Scientist: The target is a Sel1 repeat family protein from Mesosutterella multiformis: MNGKLGDEMKKDGIPFLEKAAEANDPYGTLNFGLAYLSGTVIALDREKGKALVKKAADLGSDDAASMLESLA

The starting binder is a nanobody, numbered sequentially along its chain: QVQLQESGGGLVQAGGSLRLSCAASERFAVLVTVGWFRQGPGKEREFAAAINRIKGTTYYADSVKGRFTISRDNDKNTVYLQMNSLKPDDTAVYYCAASAFYRPRVQYEEEDYNYWGQGTQVTVSS

Computed backbone of the complex, before any changes:
Amino acid sequence: MNGKLGDEMKKDGIPFLEKAAEANDPYGTLNFGLAYLSGTVIALDREKGKALVKKAADLGSDDAASMLESLA
Amino acid sequence: QVQLQESGGGLVQAGGSLRLSCAASERFAVLVTVGWFRQGPGKEREFAAAINRIKGTTYYADSVKGRFTISRDNDKNTVYLQMNSLKPDDTAVYYCAASAFYRPRVQYEEEDYNYWGQGTQVTVSS
């Protein structure tokens, strides 16, 4: 895996996160949600971001479950 | 936007201690990893420590392991770096950095971090 994080969170990386979320990958789903919550490379959307974090938690991400408590 | 503000820097004698703070002004809840980098005189900026804010897992550069402790207070939107047994070689500008992106492994590189503070000077006299 490439250790250079910034490429995945750049605008060009968003389609890969979207596809991962569509494939129910908890990791990609969480990061897609974080992209919406941070608003850094795509427009901020709190509701969509929270829904994706919740979906990632439902898919088994312990990190996502813990984040939901912070996002209350 | 997330803004990071460091504080707690200063002048200290060798063997002494300082505690640095990194406070986030907004959107602290979206941050996954918070870390500290430092840049000594004439050197490149290097990783010092990081914490996964969600799980509390911590990581340290070998040069500070056992002397520095990173911790978090999520209620205060703040991450701390307790620096003990300070040496003149620890003299540097210390930068807080943060990432809103989850990775399954340690984020040692500057490119892993989306947000950066302005830096706080730590000077350790002999």

What does the site look like?

Colleague: It is mostly helical. The target offers hydrophobic M9, L30, L34, L37 and M67, acidic D63, and loops around L5 and T40. The nanobody reaches it with all three CDR loops. Structures and binding changes alike come from a prediction model, not from measurement.

Scientist: What do Y102F and R103Y do in CDR3?

Colleague: Together they are expected to enhance affinity greatly. Binder Y102 hydrogen-bonds to target D63; phenylalanine gives up that bond and contact with Y27, but reaches L34 and M67. Position 103 moves from target L5 to G6, and binder F101 gains L34 and A35. Better hydrophobic packing may explain the gain, though the replacements share the credit. This design becomes the incumbent.

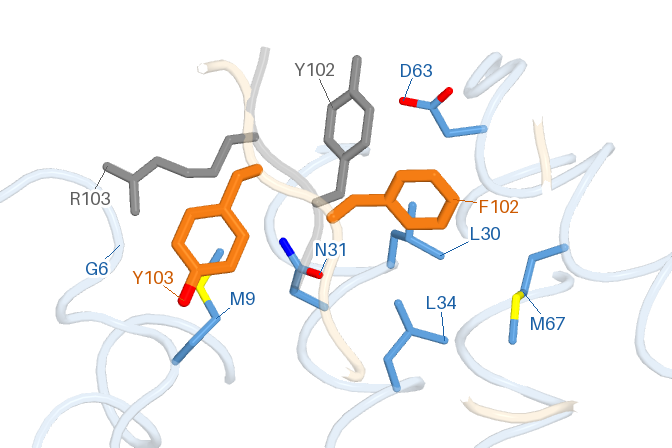
Y102F and R103Y near target G6, L34, D63 and M67, with old side chains gray, new ones orange and target residues blue. In every panel, a dashed line is a polar contact in that particular model; some don't hold up in repeat predictions, and the text doesn't count them.

Scientist: And F101H with F102E?

Colleague: Predicted affinity decreases sharply. The incumbent's phenylalanines cover target M9, L30, L34, A35 and M67, whereas this design cannot be placed reliably. Polar groups probably suit that patch poorly, and acidic D63 may repel the glutamate.

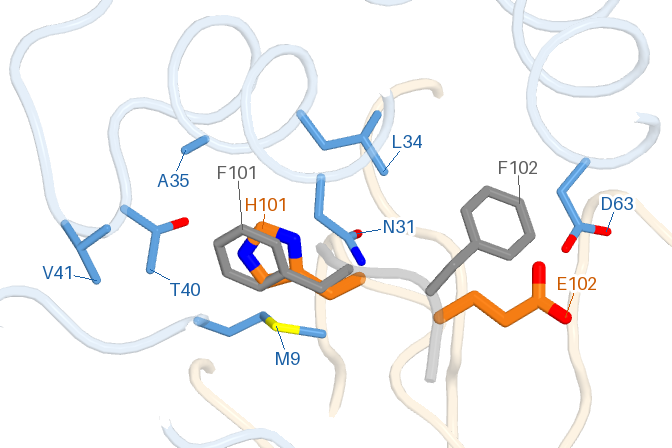
F101H and F102E laid onto the earlier pose, near target M9, L34 and D63.

Scientist: What about F101Y alone?

Colleague: That is expected to be a much weaker binder. The ring keeps target M9, L34 and A35 but loses N31. The added hydroxyl may be hard to accommodate in this largely nonpolar spot.

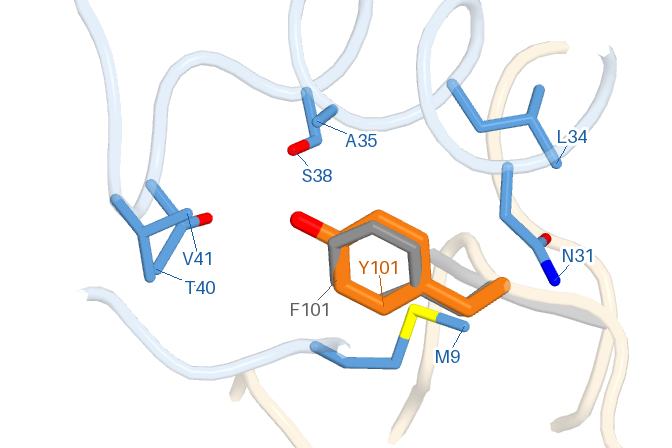
F101Y beside target M9, N31, L34 and A35.

Scientist: How does F101W fare with N114Y?

Colleague: The predicted effect is strongly negative. Tryptophan trades target M9 and L34 for K10 and L17, and binder Y103 leaves G6. Y114 adds target K10 and V41 to the asparagine's contact with T40. The larger ring at 101 may fit badly, but either replacement could be responsible.

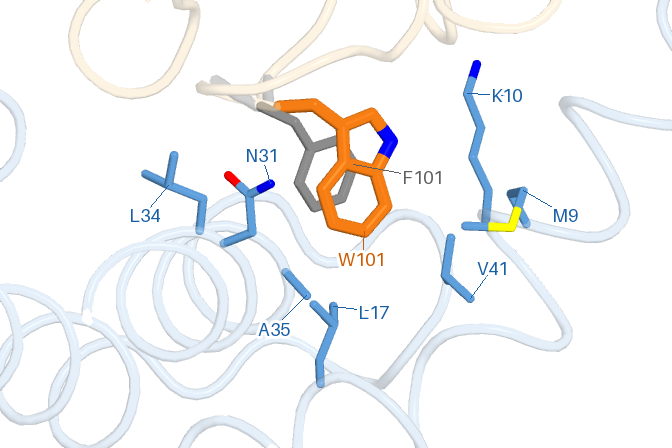
F101W among target M9, K10, L17 and L34.

Scientist: What happens with R27G in CDR1 and R105K in CDR3?

Colleague: They are predicted to destabilize the complex considerably. Binder R27 hydrogen-bonds to the backbone of target S38, and R105 to that of L5. Glycine makes no lasting contact, and lysine only grazes target N2. Arginine's reach and hydrogen-bonding head may matter at either position.

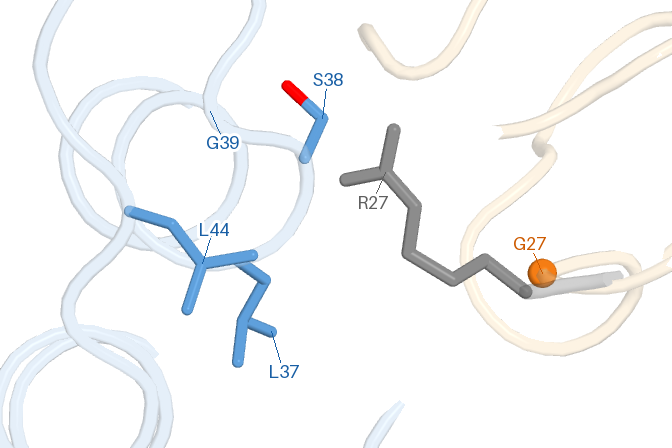
R27G near target L37, S38 and G39.

Scientist: And R27L with R53Y in CDR2?

Colleague: This pair is expected to reduce affinity. Binder R27 loses its bond to target S38, R53 loses its bond to S70, and neither new side chain finds a stable partner. The nanobody shifts and its F101 leaves target L34, suggesting that these polar links help position it.

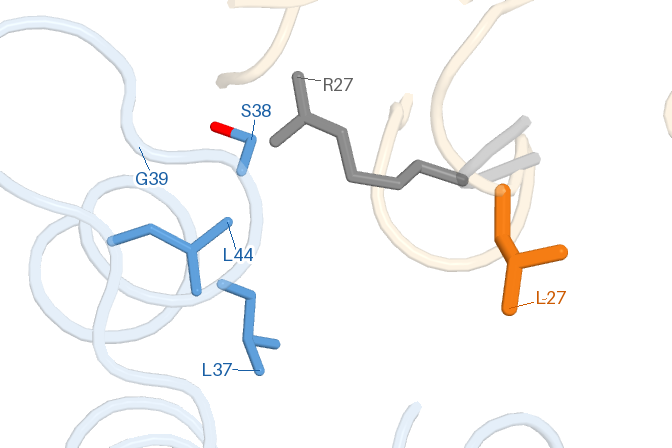
R27L near target L37, S38 and L44.

Scientist: What about R53M with Y115S in CDR3?

Colleague: Predicted affinity decreases a great deal. The hydrogen bonds from binder R53 to target S70 and from Y115 to T40 both disappear; methionine lacks a donor, and serine is probably too short. The pose shifts, releasing binder R27 from target S38, and new bonds to G39 and T40 apparently do not compensate.

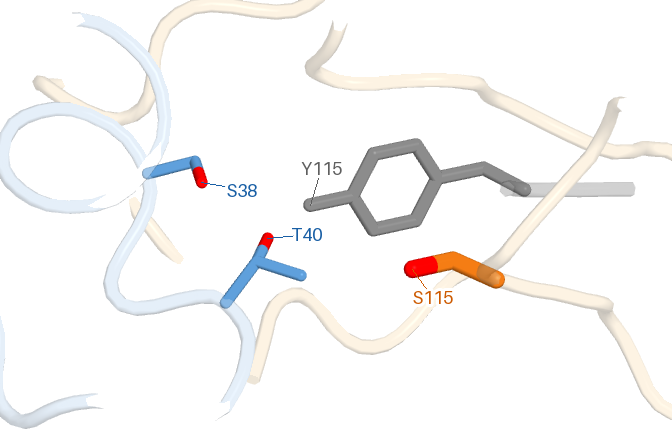
Y115S beside target S38 and T40.

Scientist: What does the reversal F102Y do?

Colleague: It is expected to give a weaker binder. Tyrosine regains the hydrogen bond to target D63 but loses L34 and M67. Since Y103 stays, this isolates a preference for phenylalanine at 102, where hydrophobic packing seems worth more than that bond.

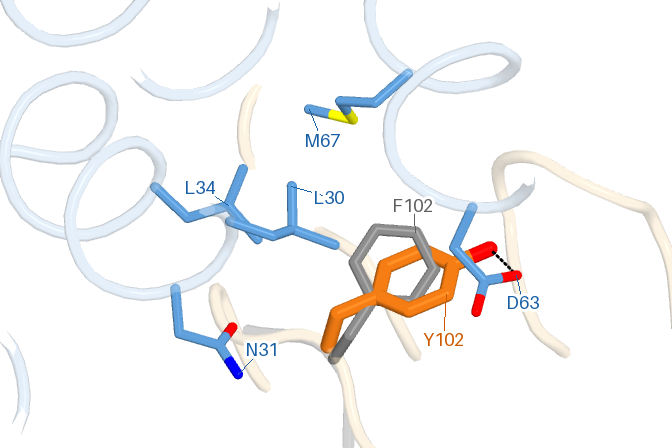
F102Y among target L30, L34, D63 and M67.

Scientist: And K55T in CDR2?

Colleague: This is predicted to destabilize the complex severely. Binder K55 forms a salt bridge with target D63, which short, neutral threonine cannot reproduce, and no dependable binding mode emerges. The charge pair looks like an anchor.

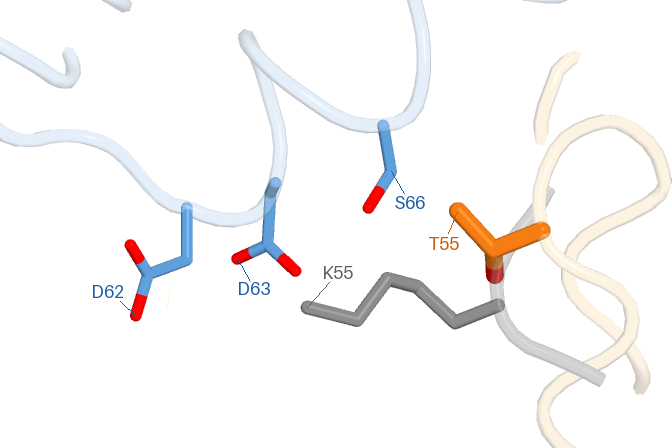
K55T near target D62, D63 and S66.

Scientist: How does Y103G turn out?

Colleague: It is expected to reduce affinity substantially. The tyrosine lies against target G6, while glycine only brushes Y27. Target glycine leaves backbone exposed for a flat ring to cover, and removing the ring may also loosen CDR3.

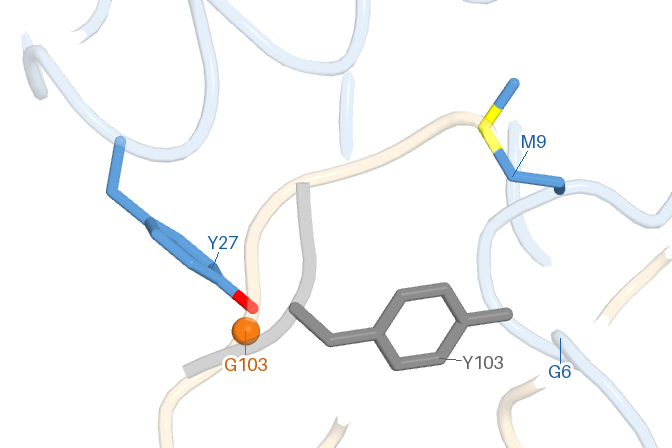
Y103G near target G6, M9 and Y27.

Scientist: What about F102M with Y115D?

Colleague: The predicted effect is negative. Methionine keeps target L30, D63 and the backbone bond to N31, but misses L34 and M67. Aspartate loses the tyrosine's bond to T40, and binder F101 slips off L34. Either replacement could account for the decline.

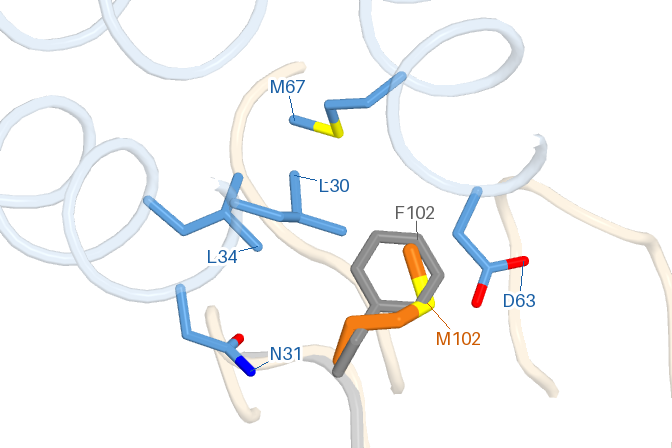
F102M among target L30, L34, D63 and M67.

Scientist: And A100V with Y108R, both in CDR3?

Colleague: Predicted affinity increases, and this design becomes the incumbent. Binder A100 hardly reaches target L34, S38 and T40, whereas valine rests against S38 and T40. Neither residue at 108 makes sustained contact. Filling a small gap is a plausible explanation, although valine's effect is not isolated.

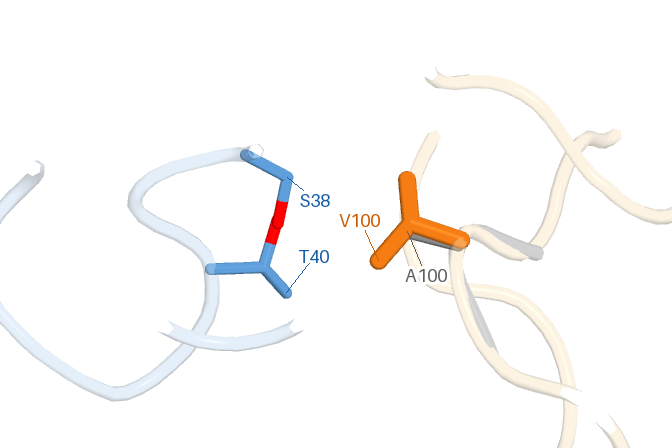
A100V beside target S38 and T40.

Scientist: What does I54N do in CDR2?

Colleague: It is expected to reduce affinity. Isoleucine contacts target S66 and M67, while asparagine keeps only S66. Binder R53 now meets M67, but K55 loses its salt bridge to D63. A nonpolar side chain here may both cover the methionine and steady the neighboring lysine.

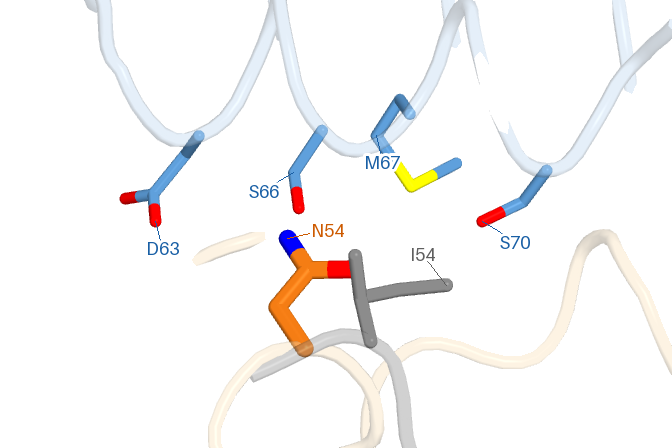
I54N near target D63, S66 and M67.

Scientist: And F102G with R105K?

Colleague: That design is expected to be a far weaker binder. The incumbent has F102 against target L30, L34 and D63, and R105 bonded to the backbone of L5. With both replaced, the pose is too uncertain to read. Losing the ring probably leaves a cavity, but the lysine may also contribute.

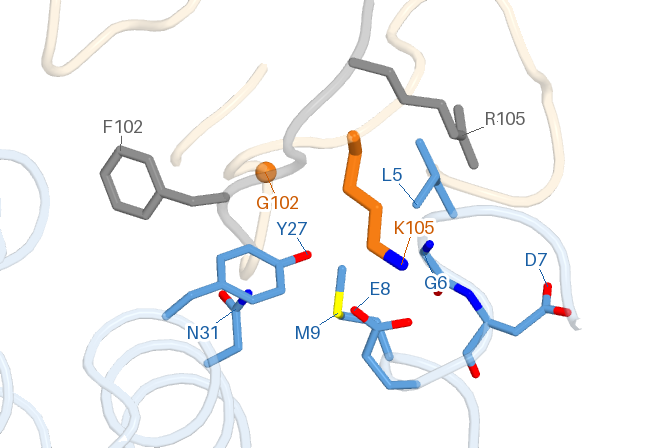
F102G and R105K laid onto the earlier pose, near target L5, Y27 and N31.

Scientist: What about F28T in CDR1?

Colleague: The predicted effect is large and negative. Binder F28 has no persistent target contact, and threonine only skims L37, L44 and R46, so direct contacts do not explain it. Elsewhere, binder R53 loses target S70 and F102 loses L34. Perhaps F28 supports the shape of its loop.

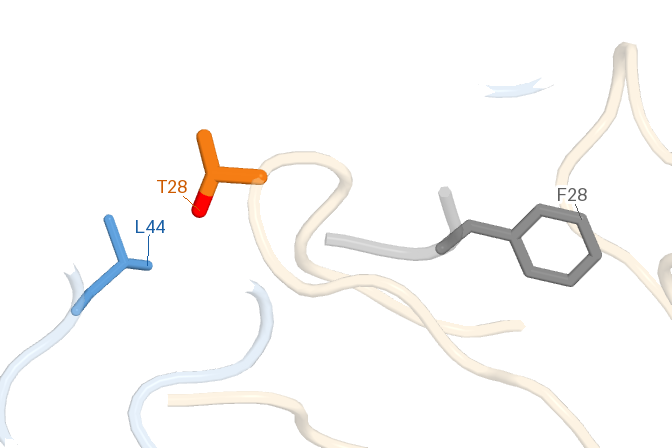
F28T near target L44, with the old binder laid onto the new pose.

Scientist: How does P104K in CDR3 fare?

Colleague: It is predicted to stabilize the complex, so it is carried forward. Proline and lysine both lie against target Y27, and binder V30 gains L37. Lysine's aliphatic stem can cover a ring, but these contacts do not clearly explain the improvement.

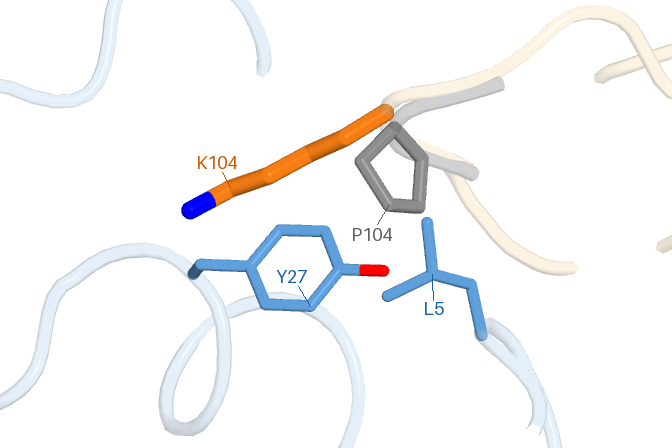
P104K beside target L5 and Y27.

Scientist: Which design is best overall?

Colleague: That last incumbent, carrying A100V, Y102F, R103Y, P104K and Y108R. Its interface is confidently modelled, and it is expected to be a much stronger binder than the starting design: QVQLQESGGGLVQAGGSLRLSCAASERFAVLVTVGWFRQGPGKEREFAAAINRIKGTTYYADSVKGRFTISRDNDKNTVYLQMNSLKPDDTAVYYCAASVFFYKRVQREEEDYNYWGQGTQVTVSS

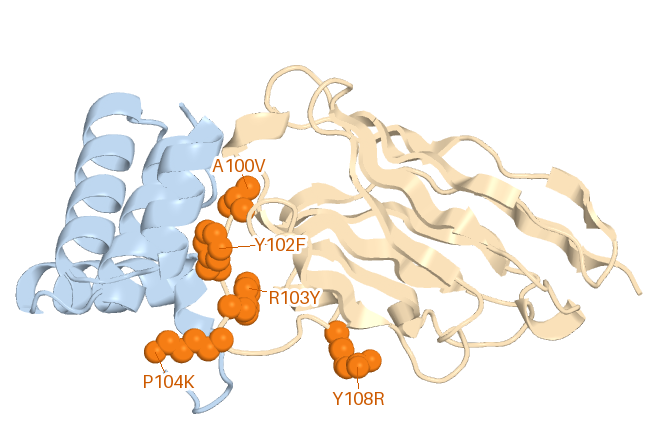
The final complex, with the target pale blue, the binder pale orange and side chains that differ from the start as orange spheres.

Scientist: What does this target want from a binder?

Colleague: The predictions favor a hydrophobic center: phenylalanine at binder 101 against target M9, L34 and A35, and another at 102 against L30, L34 and M67. Around it they favor tyrosine at 103 over G6, lysine at 104 against Y27, and nonpolar isoleucine at 54 on M67. Valine at 100 probably helps too.

At the rim, they favor lysine at binder 55 opposite target D63. Hydrogen bonds from binder R27, R53, R105 and Y115 also seem worth keeping, though the evidence comes from paired replacements. The things to avoid are polar groups, even a tyrosine hydroxyl, at 101 or 102, stripping the ring from 103, and assuming that a residue such as F28 is dispensable because it makes no lasting contact with the target.